Scientist: The site on this Streptococcus PF06279 family protein mixes greasy side chains with acidic ones. How does a nanobody cover the first kind while satisfying the charges of the second?

The target is: MYQVIRMYGDLEPWWFLDDWKDDIVKVSSFENYYEALRYYKKEWLSLYKCYPQYDSRSRIMTAFWNQKDQRWCEECGDFLQQYDSIALLKNWRNIPKKWYRPGYSRRYDKTCTHPKRHKIRRKLQD

The starting nanobody is: QVQLQESGGGLVQAGGSLRLSCAASGSTFRKTISGWYRQAPGKQREFVAISYAGRTKHAGSVKGRFTISRDNAKNTVYLQMNSLEPEDTAVYYCNVNRRGVDYWGQGTQVTVSA

Backbone model:
């Protein structure tokens, strides 16, 4: 049984703190891995259109964020970055390592894109 | 750069308690994932506990016996170790993960005698 999990909170999806399920906002379950992966990719593209930054990890997990989306953390005395995340799990655990794929990320505004590096293009002035 | 200094290790009899401390300089624990790992002789370094923003995770082997806490004003992370067993004998390392980069202390030896 596979789960595609949507999460929102102050940590990326791969840390799995003891209370990590409190960050879950949606669960979709599948018997077939490829059906789960197809659904993950569909949801991934939807998030990609809504967020300028993301970090996609090899275990089929991605954190998306906007730098403006921050929450005051009274215990920290500072603001914490908020993440809208998606993860594919097998029986509520990481998928087998043999199914891992290369990770990739974008850490700057997509409106300042250059094809090779999604740089803050206006800032660099080439 | 982050510098980490562990203290509080030592020799203790089984069933005893120790409290480890880790003080940071050059950075703060406030916005970092921080905690403790250990390495027994001949074994790989293993996870013990981490904390972030008032939230925690403990390894199954220490849950209920060890408690991580932090004091942000003192920039210090603690590990309270109760009901110690000989299998807990290891070098304990403080760790900070800041923006995906791991920083490590020098380690403090904990030895639990039967």
């Amino acid at each position: 049984m596979y789960q595609v999990i949507r999460m929102y909170g102050d940590l990326e999806p791969w840390w799995f703190l003891d209370d990590w399920k409190d960050d879950i906002v949606k669960v979709s379950s599948f018997e077939n891995y490829y059906e789960a992966l197809r659904y993950y990719k569909k949801e991934w593209l939807s998030l990609y259109k809504c967020y300028p930054q993301y970090d996609s990890r090899s275990r089929i997990m991605t954190a998306f964020w906007n730098q403006k989306d921050q929450r005051w953390c009274e215990e920290c005395g500072d603001f914490l970055q908020q993440y809208d995340s998606i993860a594919l799990l097998k029986n509520w655990r990481n998928i087998p390592k043999k199914w891992y794929r290369p990770g990739y990320s974008r850490r700057y505004d997509k409106t300042c894109t250059h094809p090779k590096r999604h740089k803050i293009r206006r800032k660099l002035q080439d | 750069q982050v510098q980490l200094q562990e203290s509080g290790g030592g020799l203790v009899q089984a069933g005893g308690s120790l409290r480890l401390s880790c003080a940071a300089s050059g950075s703060t624990f406030r916005k970092t994932i921080s905690g403790w790992y250990r390495q027994a002789p001949g074994k790989q370094r293993e996870f013990v506990a981490i904390s972030y923003a008032g939230r925690t995770k403990h390894a199954g082997s220490v849950k209920g016996r060890f408690t991580i806490s932090r004091d942000n004003a003192k920039n210090t992370v603690y590990l309270q170790m109760n009901s110690l067993e000989p299998e807990d004998t290891a070098v304990y390392y403080c760790n900070v993960n800041r923006r995906g980069v791991d920083y490590w202390g020098q380690g403090t030896q904990v030895t639990v005698s039967a």

Colleague: Its CDR1 and CDR2 loops meet a hydrophobic patch at the target's L11, W15 and L17, with acidic residues such as D19, D23 and D78 nearby. All structures and outcomes here are computed, with no experimental confirmation. Numbering runs sequentially along each chain, and each mutant is compared with its parent, the best design so far.

Scientist: What does R30I+K57Q do?

Colleague: It scores below the parent. In CDR1, R30 hydrogen-bonds to the backbone of target C76, and in CDR2, K57 lies against target L17 and D18. The mutant has no reliable pose, so neither replacement can be singled out.

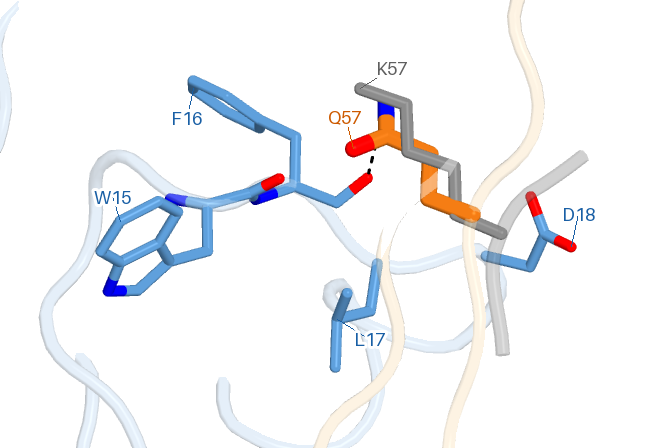
K57Q near target W15, F16, L17 and D18, with the old side chain gray, the new one orange and target residues blue. Dashes in these pictures mark polar contacts in a single prediction; the description keeps to bonds found in a majority of the models.

Scientist: And G54S+K57R, both in CDR2?

Colleague: Predicted binding is essentially unchanged, so the parent stays. S54 hydrogen-bonds to target E75, where glycine has no steady contact. R57 gives up target D18 but rests on F16 and L17 and hydrogen-bonds to the W15 backbone. The contacts don't explain why this brings no gain.

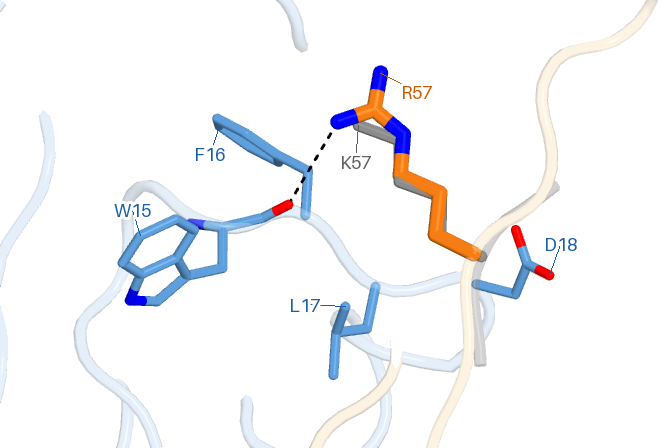
K57R beside target W15, F16, L17 and D18.

Scientist: What about K31L+I33P in CDR1?

Colleague: Predicted binding is reduced. Leucine cannot reproduce K31's salt bridge to target D78, and proline may distort the loop where I33 covers target L11 and W15. With the pose uncertain, both explanations are guesses.

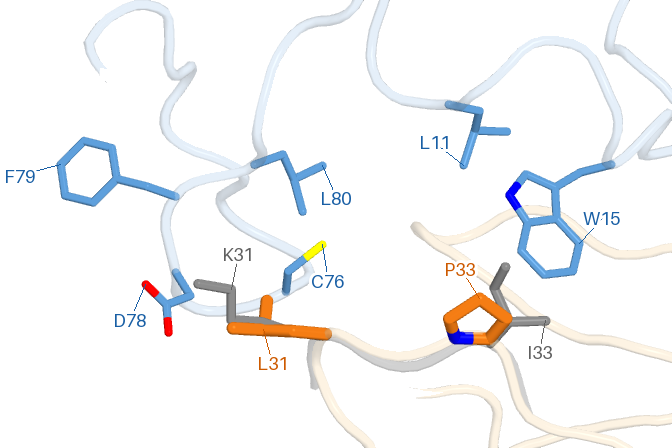
K31L+I33P with target L11, W15, D78 and F79.

Scientist: How does R30I+A53L fare?

Colleague: It scores above the parent and takes its place. I30 trades arginine's hydrogen bond for packing against target C76, and L53 in CDR2 also settles on C76, which alanine only grazes. Nonpolar cover plausibly suits that cysteine, though the credit is shared. The binder's Y52 also shifts from target L80 toward L17 and loses its hydrogen bond to the D10 backbone.

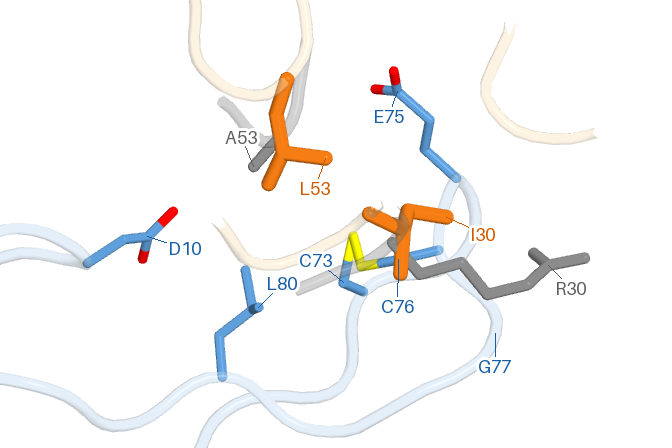
R30I+A53L around target C73, E75 and C76.

Scientist: What happens with K57E+H58Y in CDR2?

Colleague: Predicted binding is sharply reduced, and no dependable pose emerges. In the parent, K57 contacts target L17 and H58 just brushes D18. Glutamate may be repelled by this acidic stretch, but the tyrosine could also contribute.

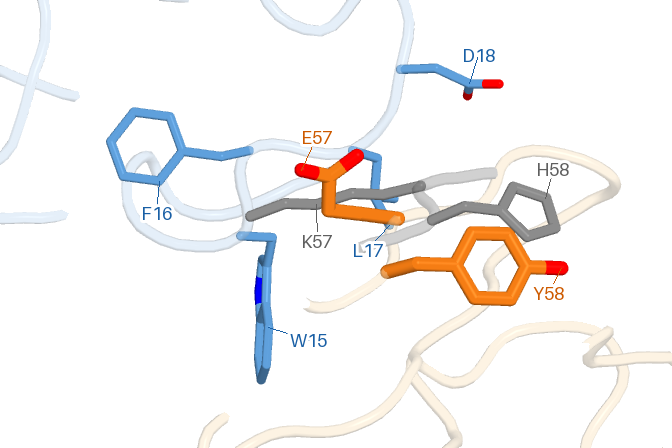
K57E+H58Y near target L17 and D18.

Scientist: And K57R alone?

Colleague: This mutant scores above the parent and is carried forward. Lysine rests only on target L17, while arginine adds F16 and a hydrogen bond to the W15 backbone, probably thanks to its longer reach and flat guanidinium group. Binder Y52 also hydrogen-bonds to target D10. The earlier, neutral pairing includes G54S and has a different parent, either of which might mask the benefit.

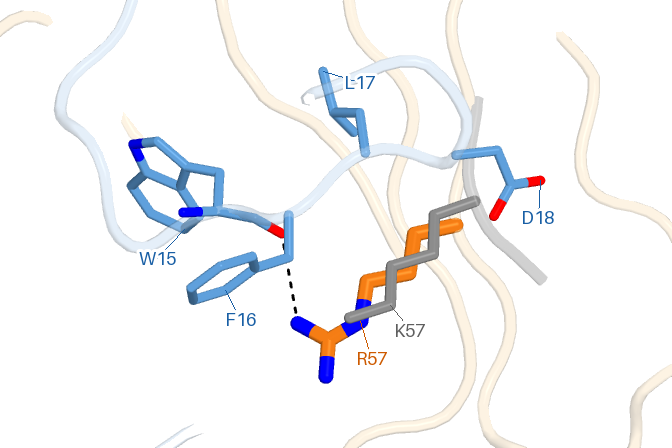
K57R against target W15, F16 and L17.

Scientist: What does R57L do there?

Colleague: It falls far below the parent. Leucine still covers target F16 and L17 but has no side-chain donor for the W15 backbone. A new hydrogen bond from the backbone of binder T56 to target D18 doesn't compensate. This suggests that position 57 needs arginine's polar, charged tip as well as packing.

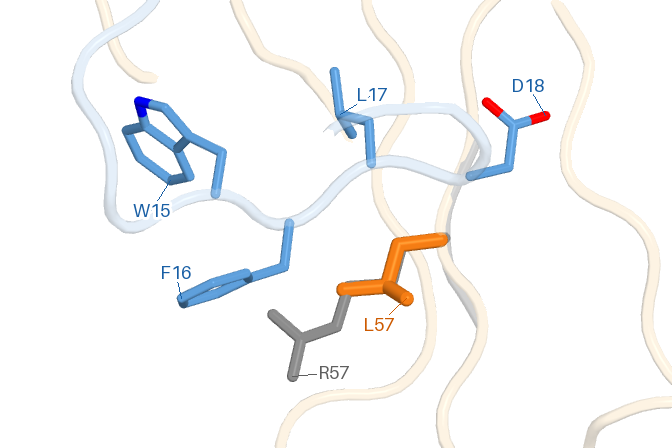
R57L beside target W15, F16 and L17.

Scientist: And I30L+R57L?

Colleague: Again, predicted binding is greatly reduced. L30 keeps target C76 but loses isoleucine's contact with E75, and the hydrogen bonds to target W15 and D10 disappear. R57L alone could account for the drop, so this says little about leucine at 30.

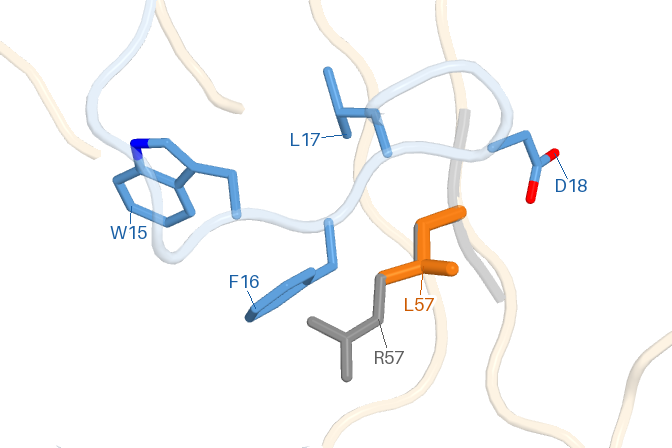
R57L, from the double mutant, with target W15, F16 and L17.

Scientist: How about I33W+R55V?

Colleague: The mutant scores far below the parent and has no trustworthy pose. In CDR2, R55 lies along target L17 and D19 and forms salt bridges with D19 and D23, which valine cannot do. Tryptophan may also crowd target L11 and W15, where I33 fits. The two effects can't be separated.

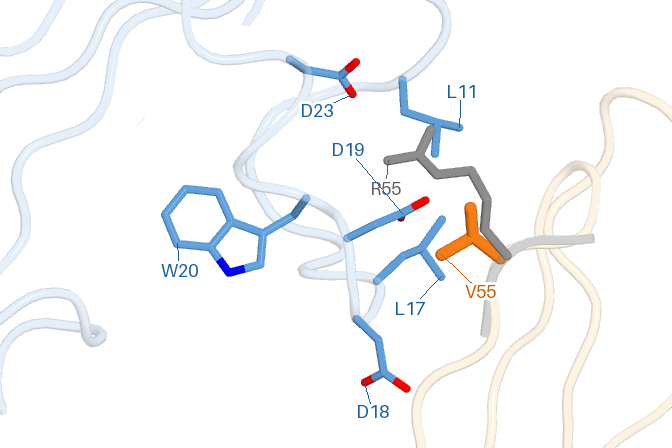
R55V, laid onto the parent's pose, near target L17, D19 and D23.

Scientist: What comes of I50V in CDR2?

Colleague: Predicted binding is reduced. I50 sits against target W15 and L17, whereas valine, one carbon smaller, only skims L17. That likely leaves the hydrophobic patch underfilled. Binder Y52 also loses its hydrogen bond to target D10.

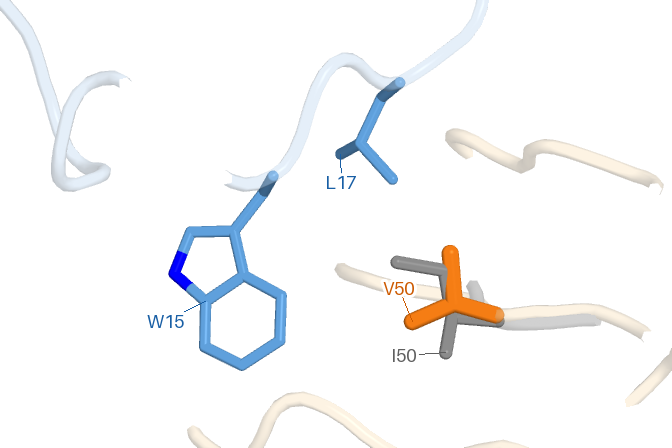
I50V next to target W15 and L17.

Scientist: And K31M?

Colleague: It scores about level with the parent, which keeps its lysine. Methionine gives up the salt bridge to target D78 and the hydrogen bond to the F79 backbone, but lies across C76, D78 and L80. Broader packing seems to offset the polar losses, so charge looks optional here.

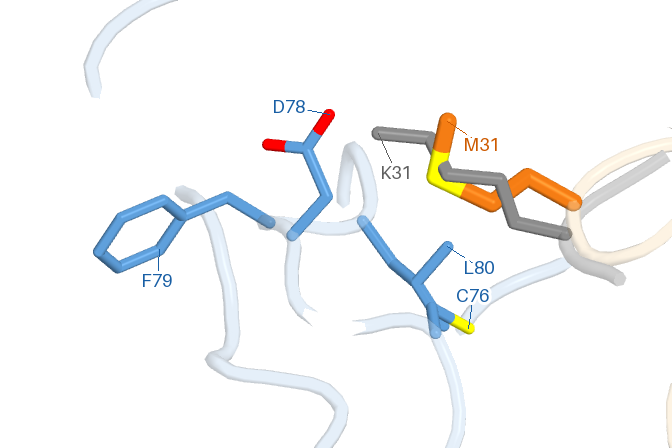
K31M among target C76, D78, F79 and L80.

Scientist: What about I33V?

Colleague: Predicted binding is improved, making this the new parent. Valine touches the same target L11 and W15, and binder Y52 loses its hydrogen bond to target D10, so the contacts don't explain the gain. A smaller side chain may simply fit more comfortably.

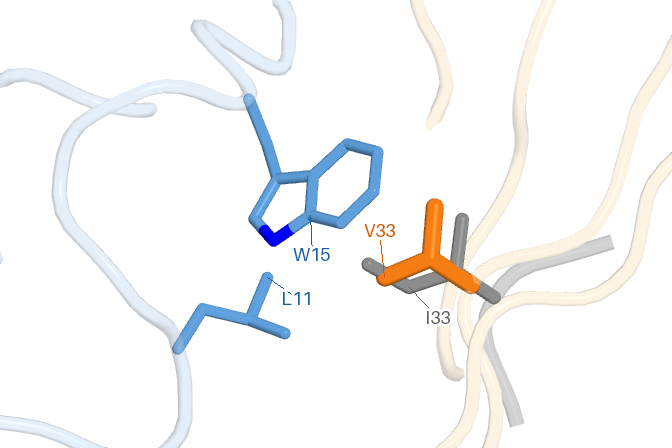
I33V against target L11 and W15.

Scientist: How does I30N+V33M compare?

Colleague: It lands far below the parent. Polar N30 hardly reaches target E75 and C76, both of which isoleucine contacts. M33 extends to target L17, while binder Y52 loses its contact there. Lost packing at 30, crowding at 33, or both may be responsible.

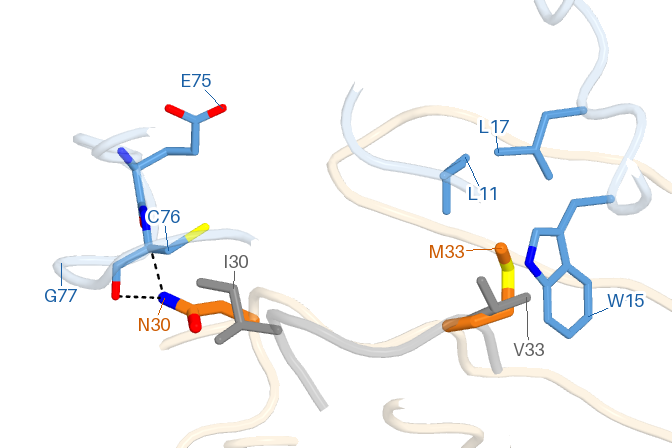
I30N+V33M with target L11, W15, L17, E75 and C76.

Scientist: And R55F?

Colleague: Predicted binding drops steeply. The ring keeps contact with target L17 but forfeits the salt bridges to D19 and D23. New hydrogen bonds, from binder T56 to target D18 and from the binder's R99 backbone to target R107, don't make up for that. As a lone replacement, it points to charge pairing as the main job of R55.

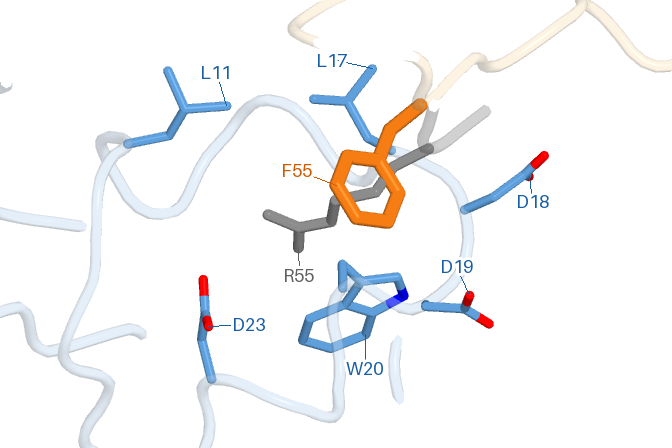
R55F near target L17, D19 and D23.

Scientist: What does Y52F+G54K give?

Colleague: It scores above the parent, and both replacements are kept. F52 stays on target D10 and L11 and exchanges L17 for L80. Tyrosine's hydroxyl makes no hydrogen bond to the target in the parent, so it may be expendable. K54 lies against target E75, where a positive charge should be welcome, although no salt bridge appears. Binder L53 also moves from target C76 to E75, and V33 leaves target L11. Neither replacement is isolated.

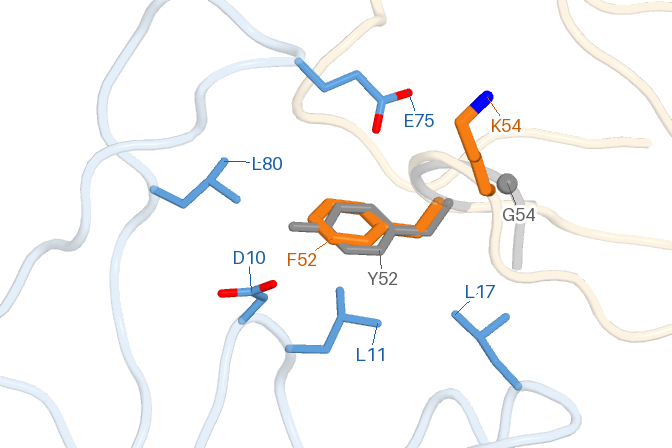
Y52F+G54K with target D10, L11, L17, E75 and L80.

Scientist: What about R99N in CDR3?

Colleague: Predicted binding is about the same, and the parent stands. R99 has no lasting contact with the target. N99 hydrogen-bonds to target R107, but through its backbone, so the side chain seems to matter little.

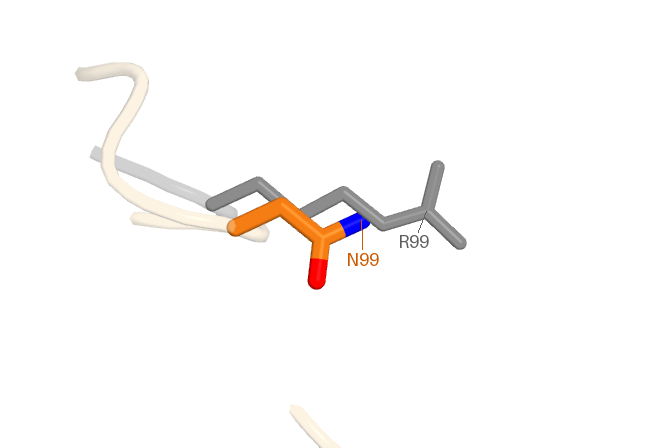
R99N, with no target residue close enough to be drawn.

Scientist: And T32D+R99N+G100R?

Colleague: Predicted binding is improved, and this mutant becomes the parent. Positions 32 in CDR1 and 99 have no steady target contact before or after. Unlike glycine, R100 in CDR3 reaches target W65 and Y83, packing against both and hydrogen-bonding to Y83, despite the like charge of target R107 nearby. Binder F52 also returns from target L80 to L17. Arginine suits aromatic surfaces and R99N alone is neutral, so G100R is the likeliest cause, though T32D could contribute.

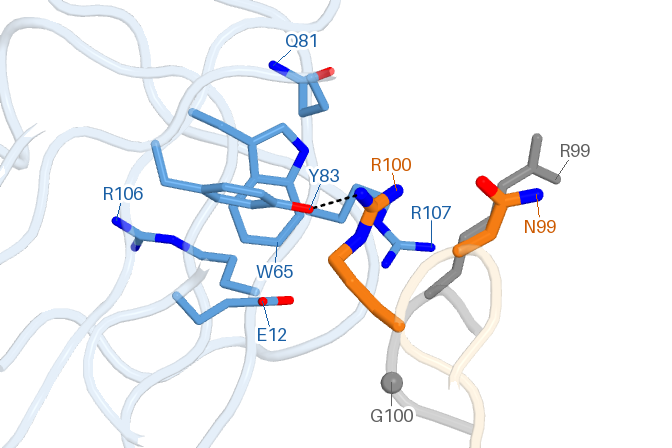
R99N+G100R near target W65, Y83 and R107.

Scientist: Which design is best overall?

Colleague: That one, which carries R30I+T32D+I33V+Y52F+A53L+G54K+K57R+R99N+G100R. It scores far above the starting nanobody, with a confidently predicted interface.

Its sequence is: QVQLQESGGGLVQAGGSLRLSCAASGSTFIKDVSGWYRQAPGKQREFVAISFLKRTRHAGSVKGRFTISRDNAKNTVYLQMNSLEPEDTAVYYCNVNRNRVDYWGQGTQVTVSA

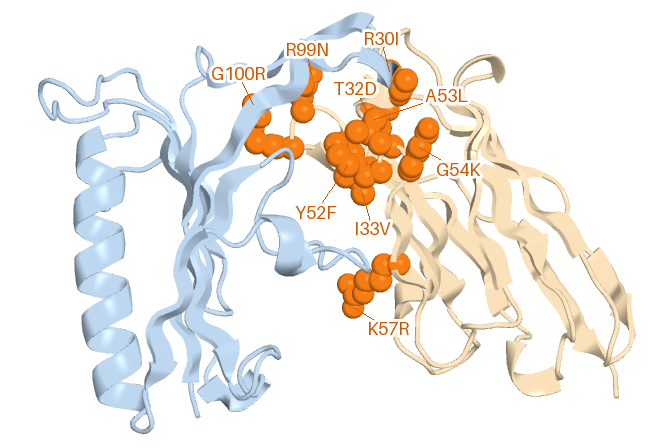
The final complex, with the target pale blue, the binder pale orange and side chains that differ from the start as orange spheres.

Scientist: So what does this target want from a binder?

Colleague: The predictions favor a closely fitted hydrophobic core with arginines around it. Over target L11, W15 and L17, they favor valine at binder position 33, isoleucine at 50 and an aromatic ring at 52. Size has to be judged position by position, since trimming isoleucine to valine helps at 33 and hurts at 50.

The clearest preferences are for binder R55, pairing with target D19 and D23, and binder R57, which combines packing on target F16 and L17 with a hydrogen bond to the W15 backbone. Position 31 accepts lysine or methionine beside target D78. With less certainty, because they arrive in combinations, the predictions favor nonpolar residues at 30 and 53 and lysine at 54 around target E75 and C76, and arginine at 100 against target W65 and Y83.

Above all, they argue against purely hydrophobic side chains at 55 or 57. Proline or bulky residues at 33, asparagine at 30 and glutamate at 57 also look risky, though each appears only alongside another replacement.